# Designing a nanobody against Rpo8

The target is the DNA-directed RNA polymerase subunit Rpo8 from Thermoprotei.

Target sequence: MSIKVGPNNVVYEGVVKNVEKSLIPQVLIVTVESPDIKTTFDIHKMLKNFEVNDRVRITISKVRPNFKEGVDLVMKGYIVSKKVGEGIYKLIISLWGFLLIVESKSDAIYNLFDYMDEIYFKVEVI

Starting nanobody, numbered sequentially along the chain: EVQLVESGGGLVQPGGSLRLSCAASGGTFSTLAMGWFRQAPGKEREFVAAIRVLIGSTAYADSVKGRFTISADNSKNTAYLQMNSLKPEDTAVYYCAKQDYNFGTDWGQGTLVTVSS

Predicted structure:
């Protein structure tokens, strides 16, 4: 498990496993798989700078992270739901109309963030 | 297997209203979005409205903004399309769609809406 947990953020790596069209026009649904973590999120198709099988680093942070403008994907959002079931800790995050879902077998990400916390979501290609 | 059952279509005069319903059954409710599309005779299927069921955010085609409202009732696994101020141009077969993450899109059989005087 390659998750790194700080006081205000979590950072983990994964592989882009799927990119498919949303029912919402111009929007893609991206699935990133990591050891024990599945991350699913919306992105506008013009902002996608990665392909299936790319390795990415994901940051979810209460404070604005450093990022490379024009290169890194960074979006603001807030926690809208926290759920636990069947050994899975699930965070549902609104990216101001777009969706981010983080599902983990570990409670590390789940325990850092509370309902209505404002967060930043960053995706870096590595 | 997920089944989508549309209802509420029919004949209505211009300026009238209809509410379409789309009940989802079967499978696990892991829905990312539910939506409505329509197809008029001789035309391609076009997007009407969608809702992110888990967060409630909505999107609409420009041609229906201000007249149509999509909503969802999680307790009934049902999406609704409230159609107000209907115009003859809204005449079409309306299809419900459901999209689950990593599992693709399921479509209903369609319900006919006819707007005519």

Every structure and binding effect described here is a computational prediction, not a measurement.

## The CDR1 and CDR2 loops

Is A33T/R52Y predicted to harm or help the starting design? Help, apparently, and both mutations are kept. In CDR2, Y52 trades arginine's salt bridge to target D42 for a hydrogen bond, and packs against target F98 as well as I24 and L99. In CDR1, T33 only grazes target L23, which alanine lay against. This step alone cannot apportion the credit.

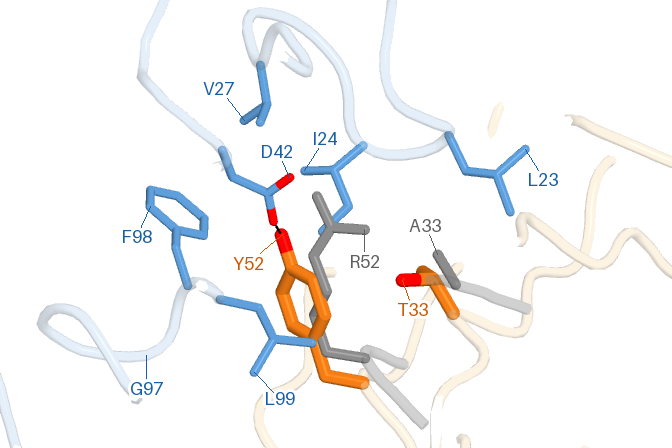
R52Y and A33T near target L23, I24, D42, F98 and L99, with old side chains gray, new ones orange and target residues blue. The close-ups each come from a single predicted structure, whose polar contacts are dashed; a bond that most other predictions lack is treated as absent in the text.

Does S57D give the target a stronger predicted partner than the best design so far? No, a far weaker one. This CDR2 serine hydrogen-bonds to the backbone of target G97. Aspartate still touches G97 but loses the bond, perhaps because its charged carboxylate cannot donate a hydrogen as a hydroxyl can.

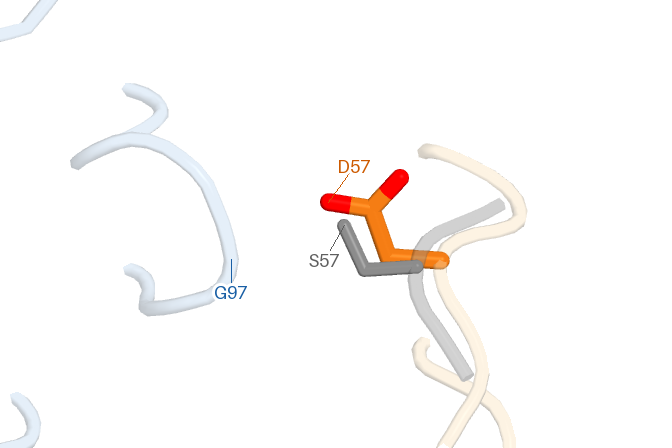
S57D beside target G97.

## CDR3 and a CDR1 neighbor

Would S30W/Y101V strengthen the modelled grip? No, it weakens it. Binder Y101, in CDR3, packs against target I29, T40, L99 and I101 and hydrogen-bonds to D42, while valine makes only glancing contacts. In CDR1, W30 brushes target K90 where serine had no steady contact. Losing the ring is a plausible cause, but the two mutations are not separated.

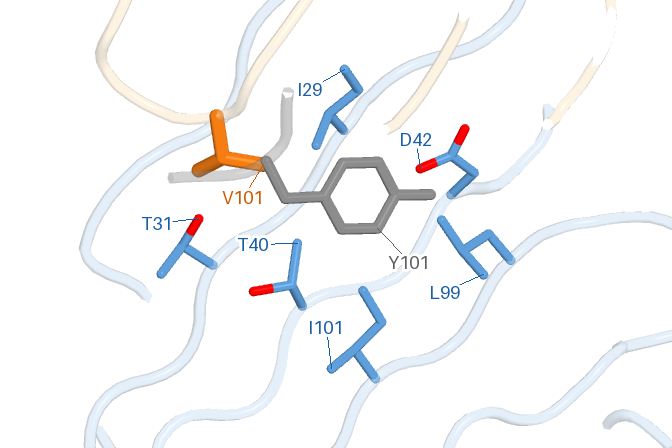
Y101V near target I29, T40, D42, L99 and I101.

If we introduce K98Y, should we expect an improvement? No, expect no meaningful change, so lysine stays. This CDR3 residue hardly reaches target L23, and tyrosine finds no lasting contact, suggesting that the position contributes little.

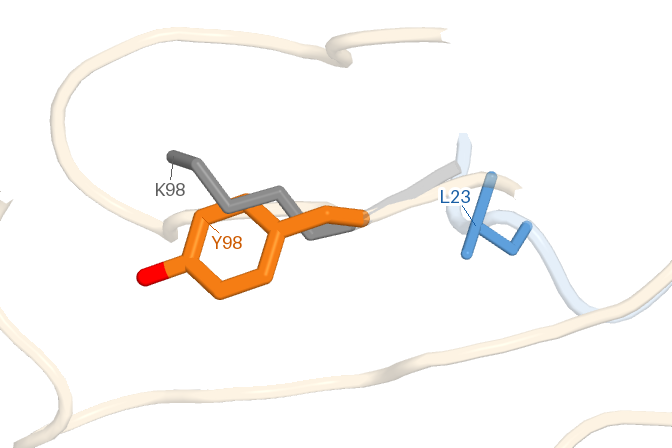
K98Y near target L23.

Is Y101W predicted to enhance binding? No, it reduces binding sharply. Tryptophan keeps tyrosine's packing partners and adds target F41, but the hydrogen bond to D42 disappears. That loss or the larger ring's fit may be responsible; touching more residues is not enough.

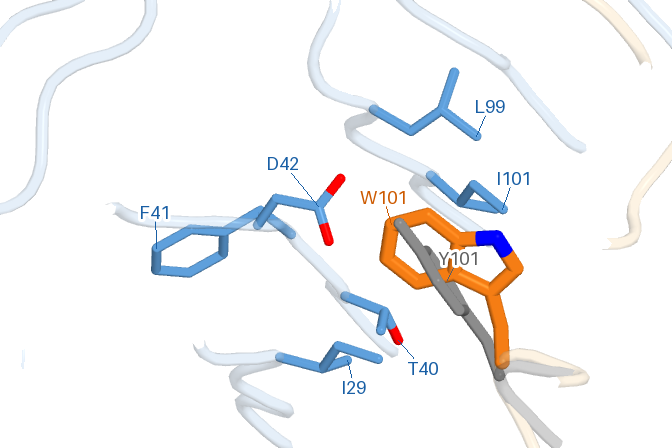
Y101W among target I29, T40, F41, D42, L99 and I101.

## Facing the target's strands

Is L54E tolerated without loss of predicted affinity? Yes, affinity even improves, and E54 is carried forward. This CDR2 glutamate keeps leucine's packing against target I92 and adds a salt bridge to K83. An acidic group plausibly suits a spot so near a lysine. The gain comes even though binder Y101 loses its hydrogen bond to target D42.

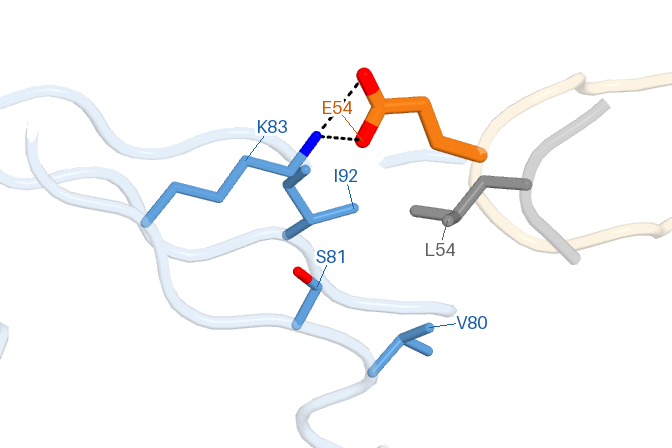
L54E near target K83 and I92.

Does the prediction make L32R harmful or helpful? Helpful, and it joins the best design so far. In CDR1, leucine rests on target L99. Arginine keeps that contact, reaches I29 and forms a salt bridge with D42, so its long stem and charged tip both seem useful. CDR3 contacts shift too: binder F103 gains target E20 and I29, while binder Q99 and Y101 lose some packing.

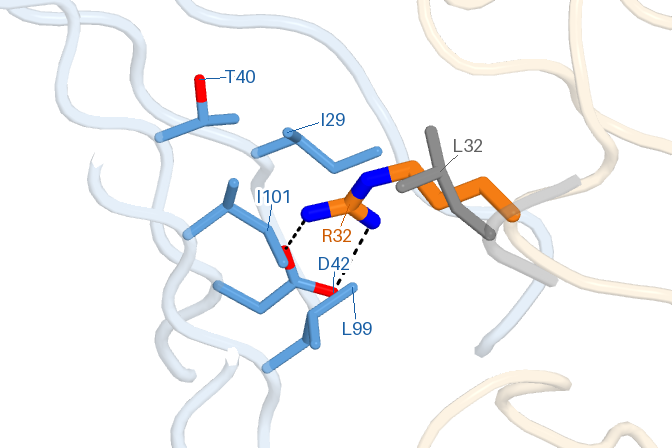
L32R near target I29, D42 and L99.

Does I55V make a stronger partner in the model? No, a weaker one. This CDR2 isoleucine lies across target V80, S94 and L99. Valine, one carbon shorter, keeps only V80 and probably leaves this largely nonpolar patch underfilled.

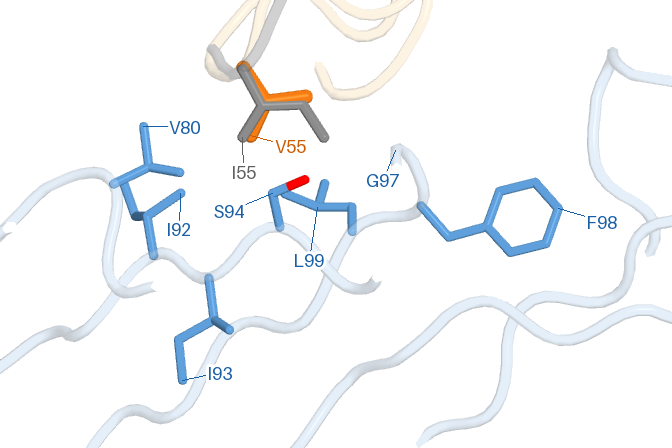
I55V near target V80, S94 and L99.

Would E54D tighten the predicted grip? No, binding stays roughly where it was, and glutamate remains. The shorter aspartate still packs on target I92 but loses the salt bridge to K83. That bridge therefore looks dispensable, and a negative charge nearby may be enough.

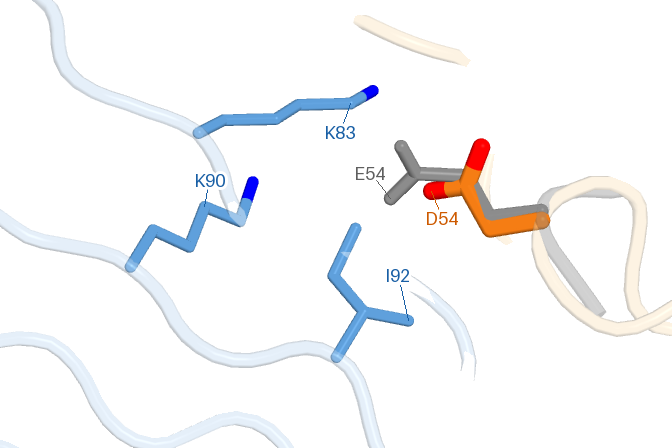
E54D near target K83, K90 and I92.

## Around the target's L23, D42 and G97

Should we expect A97S to improve the binder? No, expect much the same result. At the base of CDR3, serine packs against target L23 just as alanine does, and its hydroxyl finds no new partner on the target.

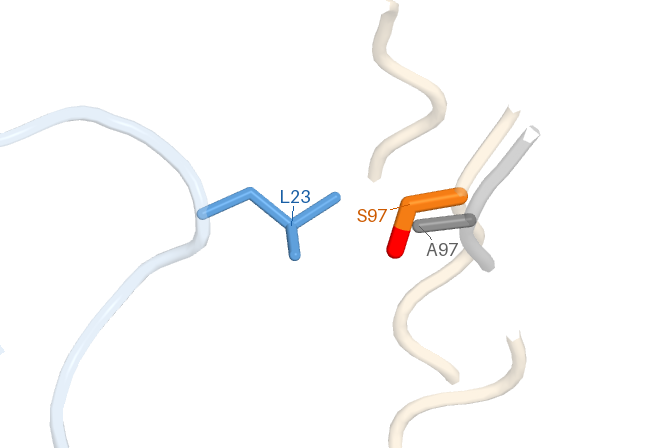
A97S beside target L23.

Does the A97I variant enhance computed binding? No, binding is essentially unaltered, so alanine stays. Isoleucine also meets target L23, but the binder's framework residue F37 loses its contact there. The extra bulk may simply exchange one contact for another.

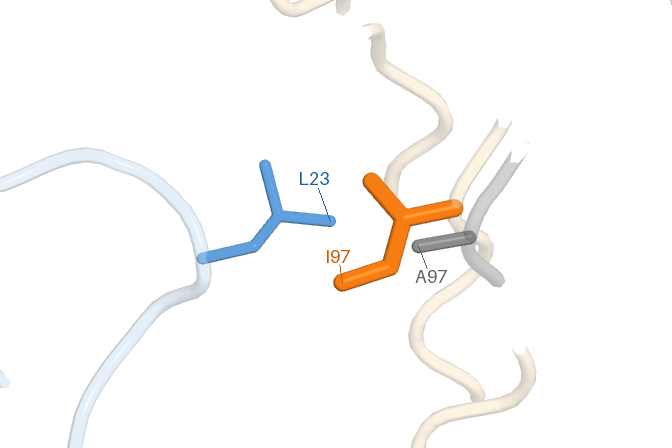
A97I beside target L23.

Is I55W tolerated without a predicted loss of affinity? No, a great deal is lost. Tryptophan keeps isoleucine's partners and adds target G97 and F98. However, binder S57 loses its hydrogen bond to G97, and binder F47 and A50 come away from target I24. Despite some new contacts elsewhere, the ring seems too bulky to fit without disturbing its neighbors.

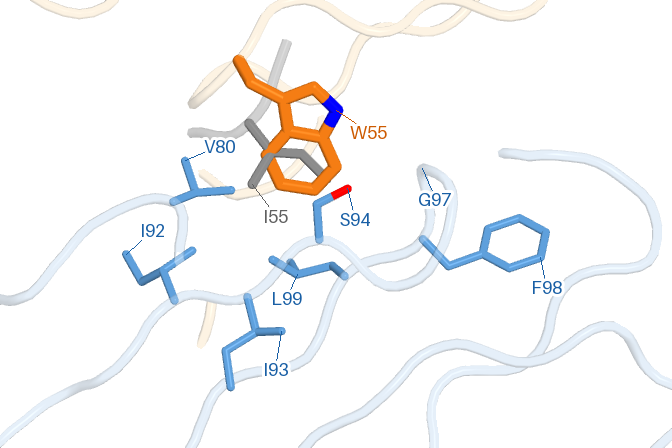
I55W among target V80, S94, G97, F98 and L99.

Is R32Y/I55V expected to harm or help? Harm, apparently. Y32 packs more widely than arginine, adding target T40 and I101, but replaces the D42 salt bridge with a hydrogen bond. V55 loses target S94. Since I55V alone is already unfavorable, tyrosine's own effect is unclear, beyond failing to rescue the pair.

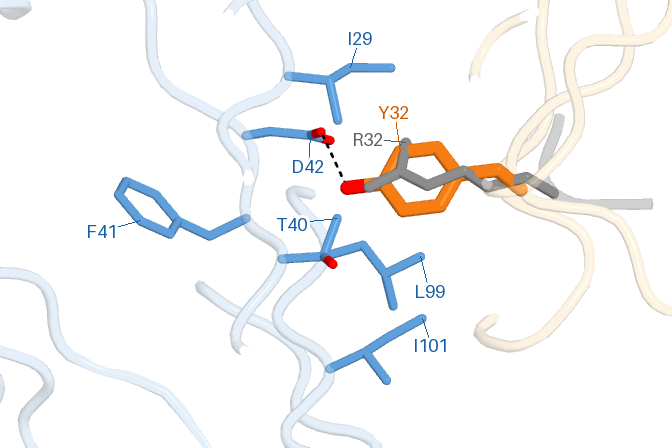
R32Y near target I29, T40, D42, L99 and I101.

Does T105I offer the target a stronger predicted partner? Yes, and it is carried forward. This CDR3 threonine only skims target L23, whereas isoleucine packs against it, and binder Q99 regains contact with target S22. A larger, nonpolar side chain probably covers the leucine better.

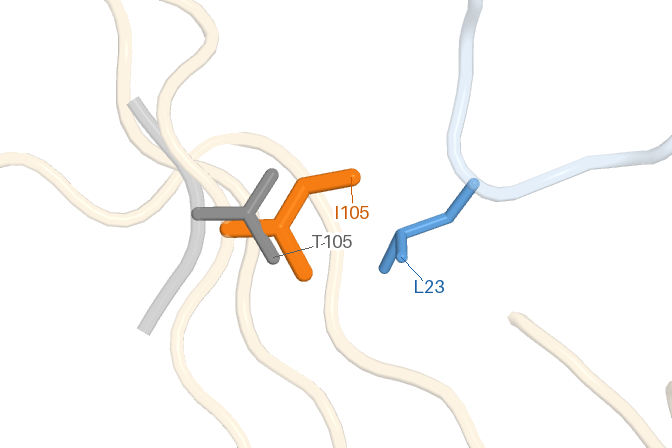
T105I beside target L23.

Would S57P strengthen the computed hold on the target? No, it weakens it. Like aspartate, proline stays against target G97 without hydrogen-bonding to its backbone. Two very different replacements losing the same bond suggest that the bond matters.

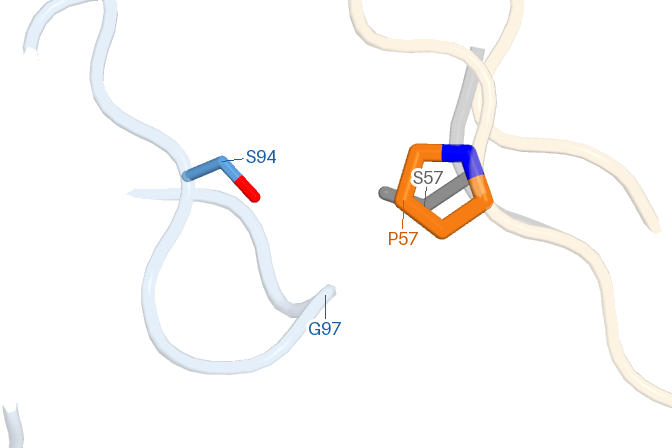
S57P near target S94 and G97.

With T33S, should we expect a better binder? No, expect little difference, so threonine stays. By now T33 packs against target L23, and serine, lacking its methyl group, makes only slight contact. That packing appears to count for little.

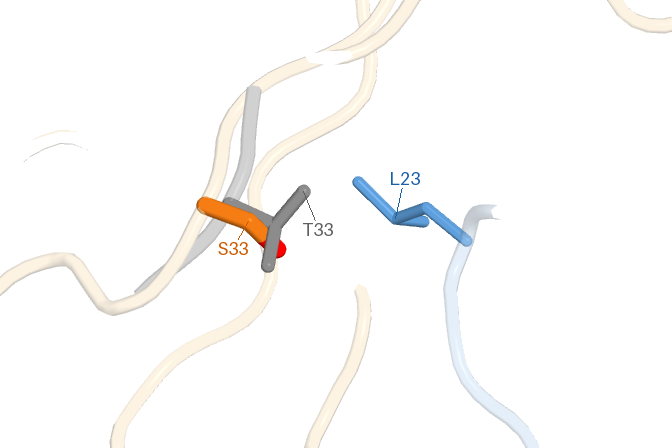
T33S beside target L23.

Does I55R enhance binding in the prediction? No, it reduces it greatly. Arginine gives up isoleucine's packing on target V80, S94 and L99, merely brushing V80 and Y115. Its long, charged side chain seems poorly matched to this patch.

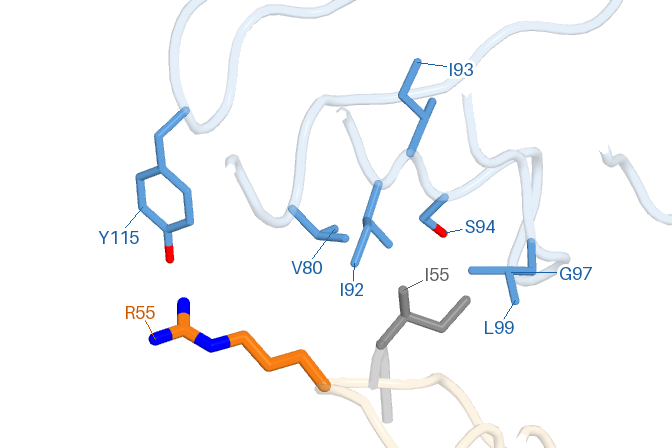
I55R near target V80, S94, L99 and Y115.

Is the reversion Y52R tolerated without loss of modelled affinity? No, affinity drops, and tyrosine stays. Arginine forms a salt bridge with target D42 and a hydrogen bond to the G97 backbone, but loses packing on L99 and D42. Tyrosine's ring probably fits better, and binder R32 already supplies D42 with a positive partner. This supports a role for R52Y in the first step, although the surroundings have since changed.

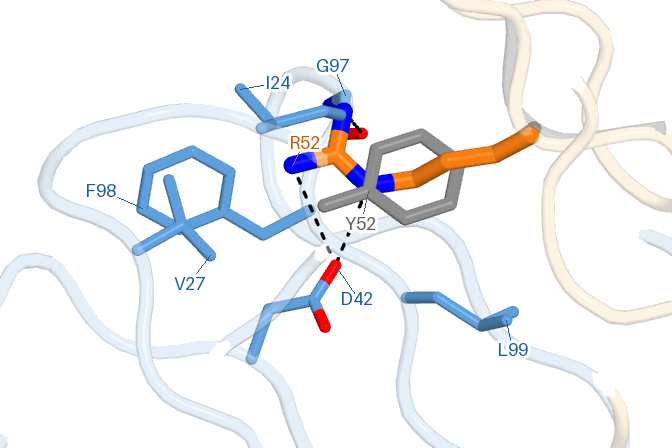
Y52R near target I24, D42, G97, F98 and L99.

## What Rpo8 wants from a binder

The best design overall carries L32R/A33T/R52Y/L54E/T105I. It is predicted to bind far better than the starting design, with a confidently modelled interface.

Final sequence: EVQLVESGGGLVQPGGSLRLSCAASGGTFSTRTMGWFRQAPGKEREFVAAIYVEIGSTAYADSVKGRFTISADNSKNTAYLQMNSLKPEDTAVYYCAKQDYNFGIDWGQGTLVTVSS

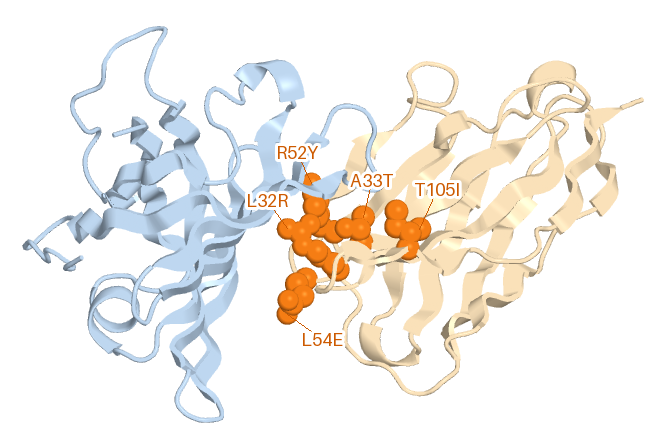
The final complex, with the target pale blue, the binder pale orange and side chains that differ from the start as orange spheres.

The predictions favor nonpolar cover for the target's L23–P25 loop. Binder I105 joins T33, F37 and A97 around L23, while binder F47, A50 and A59 meet P25 and I24. Binder Q99 hydrogen-bonds to the backbone of target K21 and L23, though no step tests it.

Around target D42 and L99, they favor side chains that combine packing with a polar tip: arginine at binder position 32 and tyrosine at 52. In CDR2 they also favor an acidic residue at 54 near target K83, a medium-sized hydrophobic isoleucine at 55, and serine at 57 to bond with the target's G97 backbone. Tyrosine is the preferred residue among those tried at binder 101, while binder positions 33, 97 and 98 accept the alternatives tested.

The predictions disfavor shrinking, enlarging or charging binder I55, removing the hydroxyl of S57, and putting tryptophan at 101. Here, a side chain that fits without disturbing its neighbors tends to fare better than one that simply touches more of the target.